# Fitting a helical minibinder to a basic face of an Nmd3-domain protein

A surface rich in lysine and arginine poses an awkward problem. Its charges invite salt bridges, but the side chains carrying them are flexible and already well solvated, so a partner gains little unless it meets them in the right geometry. The site on this Nmd3 N-terminal domain-containing protein from Desulfurella is such a surface, with some acidic and hydrophobic residues mixed in.

Target sequence: MKTNLYAQRNERLYLKNKKYKEPTVCKICGLVFIDGIWKKTEKPKGEYFEDVCPACRRIKDNYYGGILNLKSDILKSKKDEIVNLMKNKEKESENINPLRRIGKIEVVNDSEMNVYTTFEHLAVAIGKAILRAFKGDLEIKYKEDDKVARVYWIK

Starting design, a 68-residue minibinder: NLEELIKKALEFMKRVAKQSPDFENYKKLFEKKAERLRKSGSEDDYEELMDFLEEFMDDYKDYLRNIQ

Co-folded model of the target and the binder:
């Protein structure tokens, strides 16, 4: 793979394991980088650095690691139930790593929607949860050169 | 042999958590899902436990790729 210095530097801005000074508070979502990870915790009482965490940076820049496409006529009647399931899965995934978030939900039409997640893990987890709850068919594709998981659910 | 699988997975998650703080929470969450399966015995809980284990293994494989 051919890389240039700017391409490598840009990708590093989005890495979940990017090292920050400690403690750093994300000025957008309030997560705190301490003990080597981002945590949902109170802001430090003393001095702290301010920056933008990888999740908020990805959302701001539309740099998503996961894209879930949902296609089914059941969205006409069960859309709210499916969205609630996705939100519940996001909350569970935040307990693993608070950087895992839904960044955008795009309604294409009454029978199709796209869900964009900061990291691939959440898109895959949501797709599997929908498959368990509503059945249908699930396909997960990875492109070699953009490190994006594309998850397709159809029923 | 489900209990032996669970025991080995928890031991491995504990060892991986020592390698990187990014893996600190997998063991606790896996234990909760395993306990739910023990109480319910349901196929849905079994599938969820296995999906979570697969998520952990994929996350760890990606971690190893990034440090090499």
């Amino acid at each position: 793979m051919k890389t240039n210095l700017y391409a490598q530097r840009n990708e590093r801005l989005y890495l979940k394991n990017k090292k920050y000074k400690e403690p750093t508070v994300c000025k957008i979502c309030g997560l705190v980088f301490i003990d080597g990870i981002w945590k949902k915790t109170e802001k430090p009482k003393g001095e702290y650095f301010e920056d933008v965490c990888p999740a908020c940076r990805r959302i701001k820049d539309n740099y998503y690691g996961g894209i879930l496409n949902l296609k089914s006529d059941i969205l006409k009647s069960k859309k709210d139930e499916i969205v609630n399931l996705m939100k519940n899965k996001e909350k569970e995934s935040e307990n693993i790593n608070p950087l895992r978030r839904i960044g955008k939900i795009e309604v294409v039409n009454d029978s199709e929607m796209n869900v964009y997640t900061t990291f691939e893990h959440l898109a895959v987890a949501i797709g599997k949860a929908i498959l368990r709850a509503f059945k249908g068919d699930l396909e997960i594709k990875y492109k070699e050169d953009d490190k994006v998981a594309r998850v397709y659910w159809i029923k | 042999n489900l209990e032996e699988l669970i025991k080995k997975a928890l031991e491995f998650m504990k060892r991986v958590a020592k390698q990187s703080p990014d893996f600190e929470n997998y063991k606790k969450l896996f234990e909760k899902k395993a306990e739910r399966l023990r109480k319910s015995g349901s196929e849905d809980d079994y599938e969820e436990l296995m999906d979570f284990l697969e998520e952990f293994m994929d996350d760890y494989k990606d971690y190893l790729r990034n440090i090499q």

Every structure and effect described here is computed, and none is measured. Each round makes several replacements in the binder and is compared with the baseline, the best design up to that point.

At the start, binder helix 3 runs a row of acids past target K16, K89, R100, K128 and R132. Binder Y26 and L29 on helix 2 join F52 on helix 3 around target I96, and P21, in the loop before helix 2, rests on target I37.

## Helix 3 and the surroundings of target R100

In round 1, P21D + E47M + D59M probably leaves the binder holding the target far less tightly. Binder D59 forms salt bridges with target K16 and R100 and a hydrogen bond with H121, whereas methionine only grazes R100 and H121. Binder D21 still lies on target I37, and position 47 remains marginal. Losing the polar network is a plausible cause, though binder E48 also gives up its bridge to target K89.

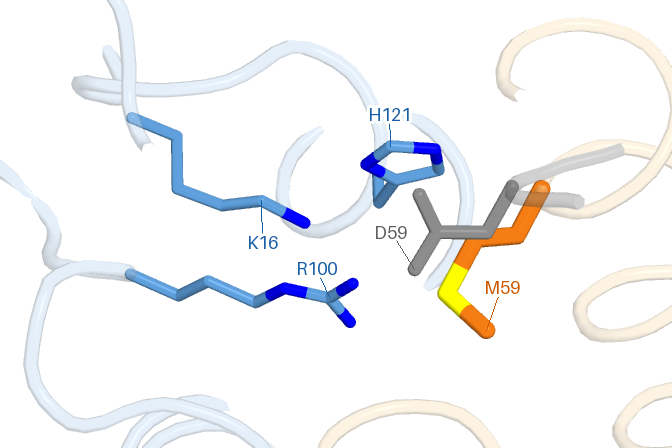
D59M beside target K16, R100 and H121, with the old side chain gray, the new one orange and target residues blue. Here and below, any dashes link polar atoms that lie close in one sampled model; the text follows the consensus of the predictions, so the two can differ.

The round 2 sequence, containing N25D + Y26N + E55K, is predicted to bind much more loosely. No reliable complex emerges, so only the old contacts can guide us. Binder N25 hydrogen-bonds to the backbone of target N95, Y26 touches both I96 and R100, and E55 pairs with R100. The replacements remove an aromatic ring and bring a positive charge toward that arginine, and either could be costly.

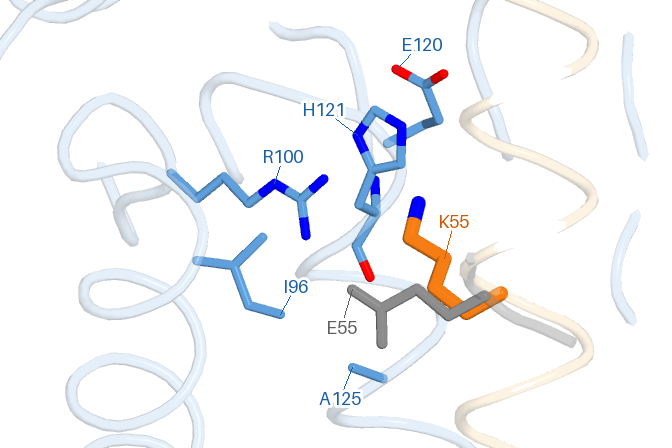
E55K laid onto the earlier design's pose, among target I96, R100, E120, H121 and A125.

For E48N + F52R + E55D in round 3, the prediction is severely impaired binding. The binder shifts, N48 loses the old bridge to target K89, and R52 abandons the phenylalanine's place on target I96. Arginine is a poor match for that aliphatic side chain. Binder D55 still pairs with target R100, which makes the other two replacements the likelier culprits.

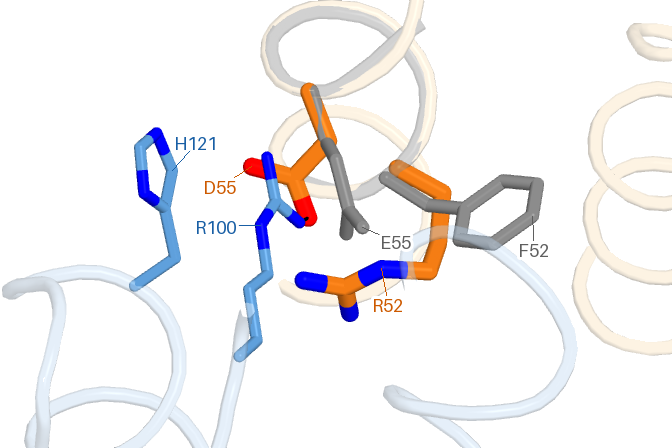
E55D and F52R with target R100 and H121, the old binder laid onto the new pose.

Round 4's D22Y + D51W + E55W variant is expected to lose a great deal of affinity. Its placement on the target is uncertain. Binder D22 only brushes target I37 in the baseline, but D51 and E55 bridge to target R132 and R100. Tryptophans cannot replace those charges and may be too bulky to fit.

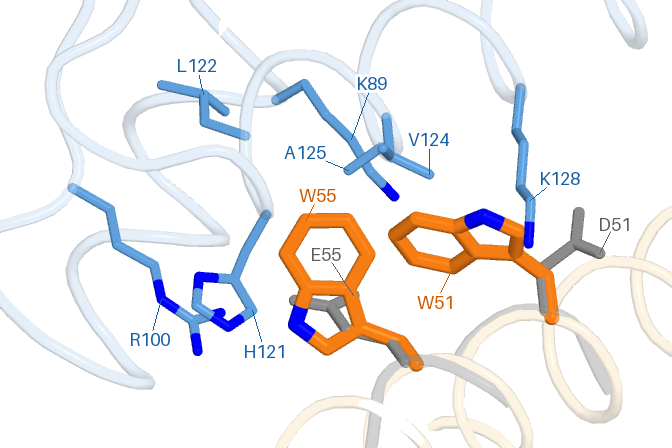
E55W and D51W laid onto the earlier design's pose, with target residues including R100, H121 and K128.

Round 5 brings L29V + D51L + D62L, which probably weakens binding. In a shifted pose, binder V29 keeps target I96 but no longer reaches N95. Binder L51 trades target K128 and R132 for A129, and L62 lies against target H121 and Y142 where the aspartate sat near the like-charged E120. The new hydrophobic contacts apparently do not repay the lost ones, which include binder E48's bridge to target K89.

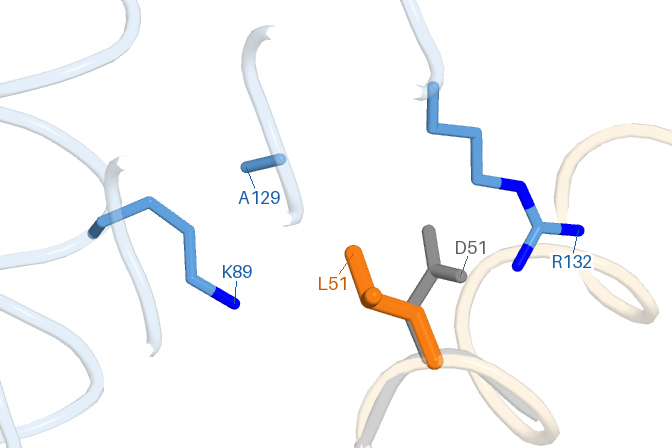
D51L with target K89, A129 and R132, the old binder laid onto the new pose.

With Y26L + E55Y + D59T, the round 6 sequence is predicted to bind far more weakly. It finds no dependable docking position. The original binder residues at all three sites contact target R100, and both acids among them are now neutral, so the arginine plausibly has too little left to hold.

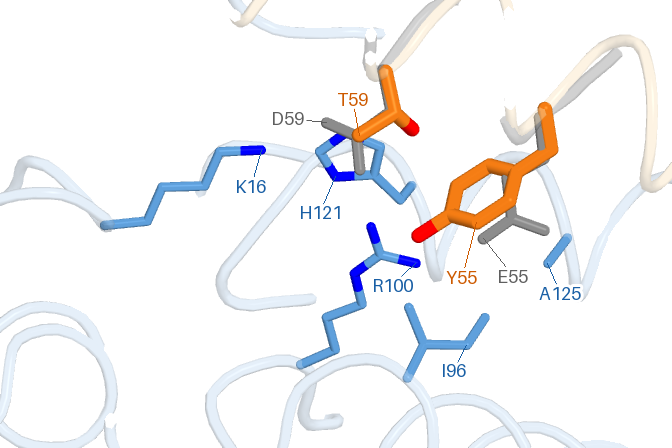
E55Y and D59T laid onto the earlier design's pose, near target K16, I96, R100 and H121.

## The rim, from target I37 to E120

The computed result for round 7, P21Q + D22S + K33R, is a large drop in binding. The complex cannot be placed with confidence. Glutamine removes the proline that rests on target I37 and may loosen the binder's loop. Arginine keeps the charge with which binder K33 pairs with target E92, close to K89. These modest contacts do not readily explain so large an effect.

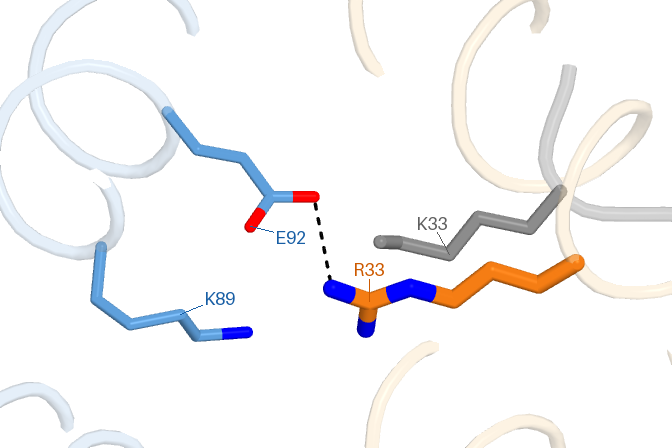
K33R beside target K89 and E92.

In round 8, the E24K + D44N + D58H variant is expected to gain affinity. Binder K24 lies against target I37, which the glutamate only skimmed, despite the nearby positive charge of target K39. Binder N44 settles onto target R132. Binder H58 packs and hydrogen-bonds with target E120, where aspartate had no lasting contact, and E55 now also touches target H121.

Histidine can donate a hydrogen bond to a carboxylate that would repel aspartate, so that pairing makes chemical sense, but the credit cannot be divided. All three replacements enter the baseline.

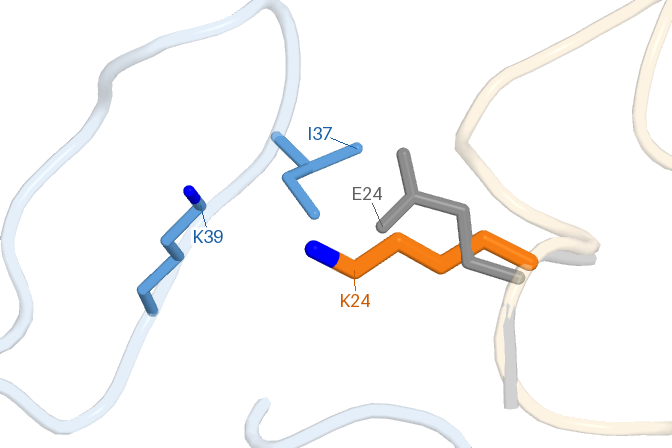
E24K beside target I37 and K39.

## Around target K16, H121 and R132

E47Y + E55Y + D59N, in round 9, probably makes binding much weaker. No convincing pose is found. Binder E47 is peripheral, but E55 and D59 both pair with target R100 and lie against H121. As in round 6, both charges go while a large ring arrives at 55, which may be more than this spot can accommodate.

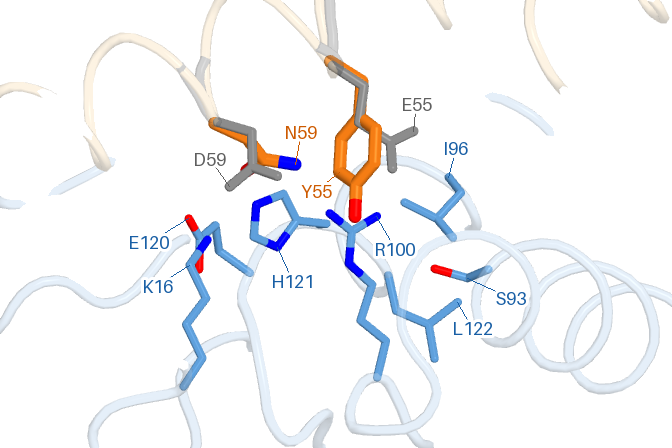
E55Y and D59N laid onto the earlier design's pose, with target residues including K16, R100 and H121.

The round 10 sequence, containing D22E + E55D + D59S, is predicted to bind more tightly. Binder E22, longer than the aspartate, reaches a salt bridge with target K16. Binder D55 preserves the contacts with target R100 and H121, while S59 gives up the bridges to K16 and R100 but still hydrogen-bonds to H121. Binder E48 also gains a bridge to target R132.

A charge at 59 is therefore dispensable here, perhaps because binder E22 and D62 now attend to target K16 while D55 holds R100. This design becomes the baseline.

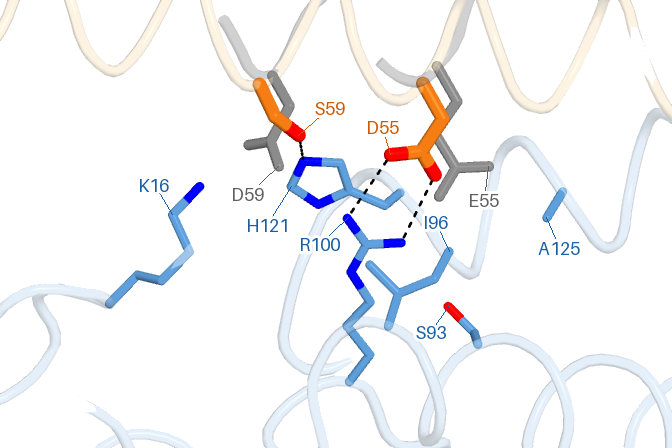
E55D and D59S with target residues including K16, R100 and H121.

For V16A + Y46F + E48D in round 11, the prediction is essentially unaltered binding. Binder positions 16 and 46 make no persistent target contact before or after. Binder D48 loses some packing on target R132 but still bridges to both K89 and R132, suggesting that charge matters more than length here. The baseline stays as it is.

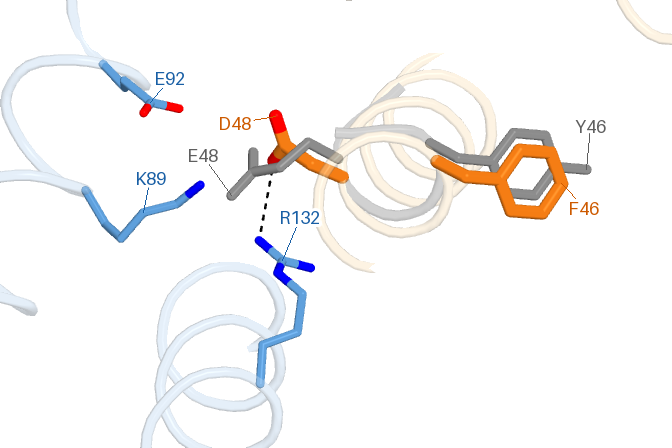
E48D and Y46F, with target K89, E92 and R132.

Round 12's P21S + E22Y + E47R variant is expected to lose much of its affinity. Binder S21 only skims target G36 and I37, where proline sits snugly. Binder Y22 exchanges the salt bridge with target K16 for a hydrogen bond to its backbone and packing on K16, N17 and I37. Binder R47 lies against the like-charged target R132, which loses its bridge to binder E48. The added contacts seem a poor trade for the proline and the ion pairs.

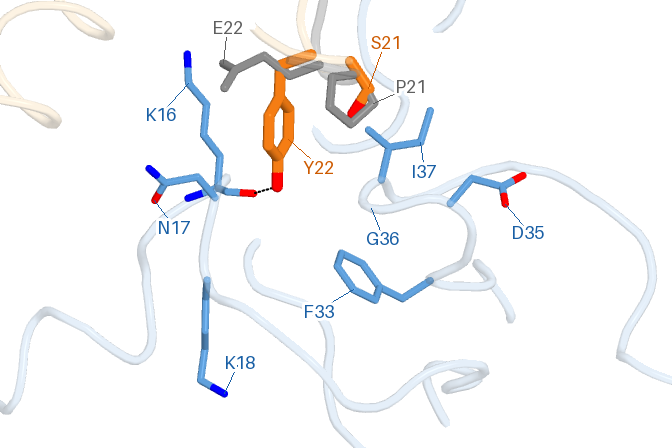
E22Y and P21S with target residues including K16, N17, G36 and I37.

## Target I96 and the charges on either side

In round 13, E47K + F52Y + E54D probably loosens the binder's hold. Binder Y52 still sits on target I96, D54 still pairs with target K128, and K47 hardly reaches target R132. The bridge from binder E48 to R132 disappears again, although binder H58 picks up target Y142. A new positive charge near R132, or a hydroxyl near I96, could be responsible, but the contacts do not settle it.

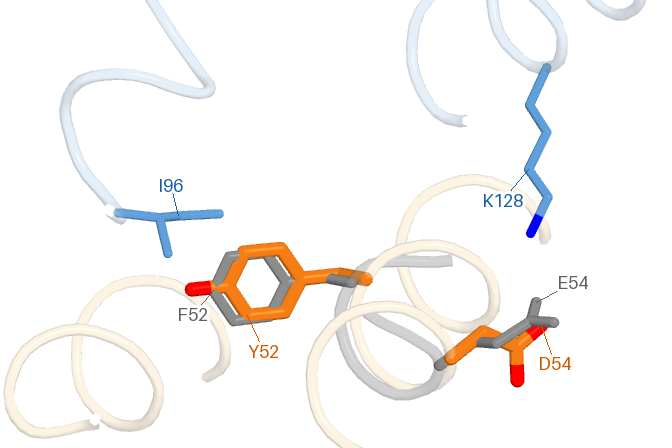
F52Y and E54D with target I96 and K128.

The sequence containing E22K + Y26H + E48R, in round 14, is predicted to bind far more loosely. It has no trustworthy bound arrangement. Acids that pair with target K16, K89 and R132 become bases, presumably turning attraction into repulsion, and a smaller, more polar ring replaces the tyrosine on target I96.

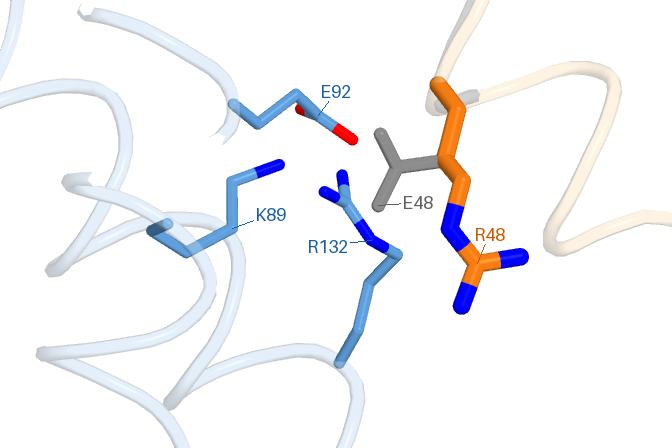
E48R laid onto the earlier design's pose, beside target K89, E92 and R132.

Round 15, N25F + Y26F + D55I, gives a prediction of greatly impaired binding. The docking is again unresolved. These side chains cannot make the baseline's hydrogen bonds to the target N95 backbone and R100, or its salt bridge to R100. Phenylalanine retains the ring at 26, but with the other replacements present, we cannot isolate the value of the tyrosine hydroxyl.

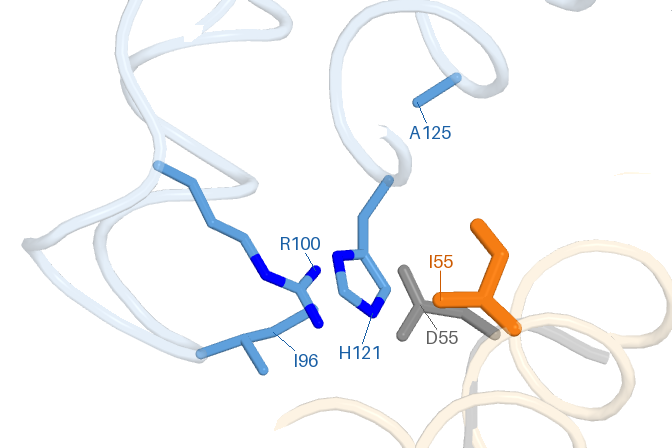
D55I laid onto the earlier design's pose, among target I96, R100, H121 and A125.

The K24R + Y26R + L29T variant of round 16 is expected to lose affinity sharply. No well-defined complex forms in the prediction. Position 24 keeps its charge, but binder Y26 and L29, which both cover target I96, become more polar. Arginine at 26 would also face target R100, so poorer packing and repulsion may combine.

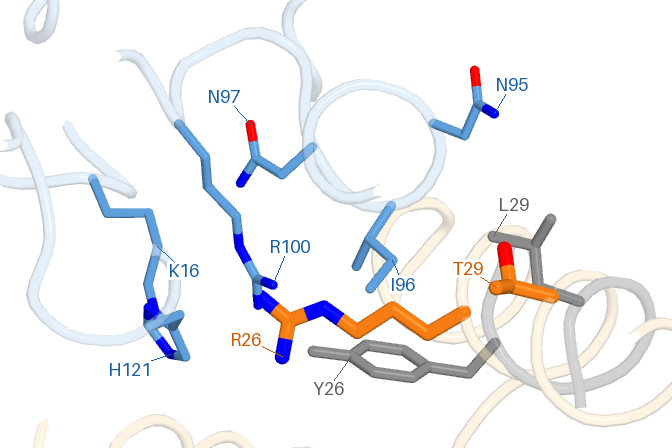
Y26R and L29T laid onto the earlier design's pose, with target residues including N95, I96 and R100.

## Along helix 3, facing target R100, H121 and K128

Round 17's R36H + E47R + D55A probably leaves binding far weaker. Binder position 36 stays clear of the target, R47 again lies on target R132, and A55 loses the aspartate's contacts with target R100 and H121. Binder L29 and H58 also slip from their packing on target N95 and E120, respectively. Alanine cannot be too bulky, so the missing carboxylate is a suspect, as is R47.

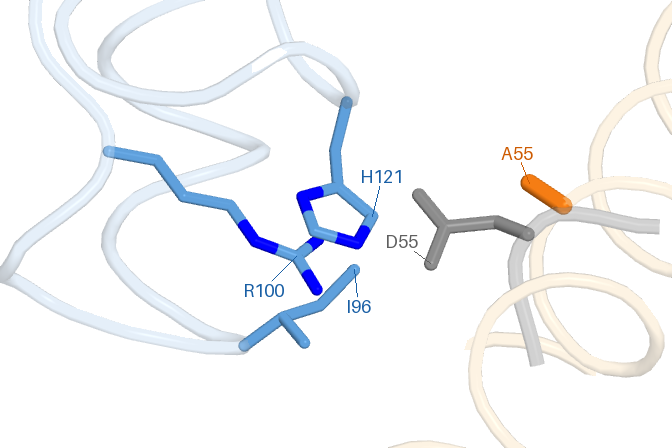
D55A with target I96, R100 and H121.

With D51T + H58R + D62A, the round 18 sequence is predicted to bind much less tightly. Binder T51 still touches target K128 but cannot form the aspartate's bridges to K128 and R132, and A62 drops the bridge to target K16. Binder R58 might seem a natural partner for target E120, yet it lies on Y142 instead, leaving the histidine's contacts with E120 and H121 unfilled.

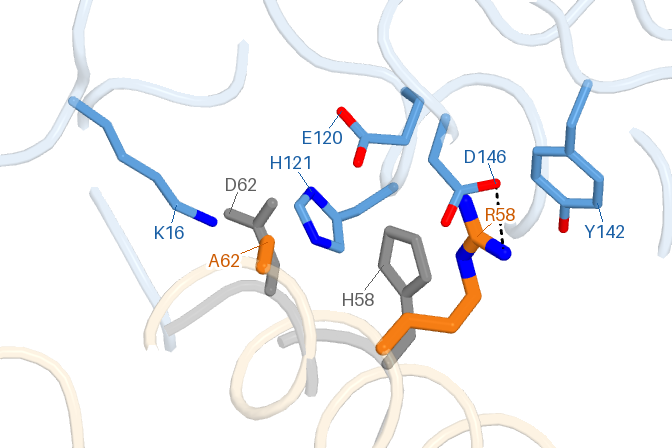
H58R and D62A with target residues including K16, E120, H121 and Y142.

The computed outcome for E22P + E54D + S59N in round 19 is a large loss of binding. Binder P22 rests on target I37 without the bridge to K16, and binder P21 comes away from target G36 and I37. The shorter D54 scarcely reaches target K128, although it managed to in round 13. Binder N59 hydrogen-bonds to target K16 as well as H121, but this apparently cannot offset the other losses.

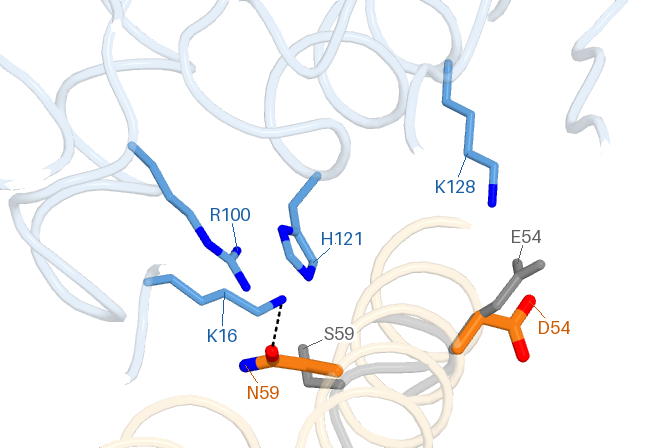
S59N and E54D with target K16, R100, H121 and K128.

## What this target wants from a binder

The best design comes from round 10 and carries D22E + E24K + D44N + E55D + H58 in place of D58 + D59S. Its interface is modelled with confidence, and it is predicted to bind far better than the starting design.

Final sequence: NLEELIKKALEFMKRVAKQSPEFKNYKKLFEKKAERLRKSGSENDYEELMDFLEDFMHSYKDYLRNIQ

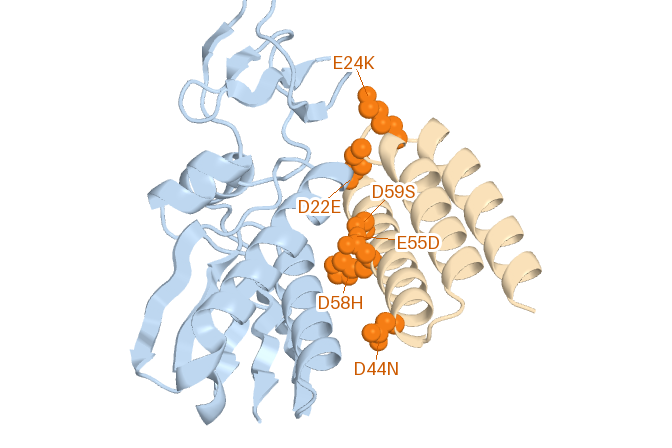
The whole final complex, with the target pale blue, the binder pale orange and side chains that differ from the start as orange spheres.

Because replacements always come in groups, the preferences at individual positions are inferences. The predictions favor a small hydrophobic center, with binder Y26, L29 and F52 around target I96, and N25 hydrogen-bonded to the target N95 backbone. Every variant that replaces Y26 loses a reliable pose.

Around that center they favor well-placed carboxylates. Binder position 55 needs aspartate or glutamate for target R100, and either acid serves at 48, between target K89 and R132. Binder D51 and E54 meet target K128, with D51 also reaching R132, while E22 and D62 meet target K16.

More acid is not always preferred. The best design has histidine at 58 against target E120, a small serine at 59 for H121, asparagine at 44 on R132, and proline at 21 and lysine at 24 on I37.

The predictions argue against neutralizing or reversing the acids at 48, 51 and 55, putting bulky rings at 55, placing a base at 47 beside target R132, and making the side chains around target I96 more polar.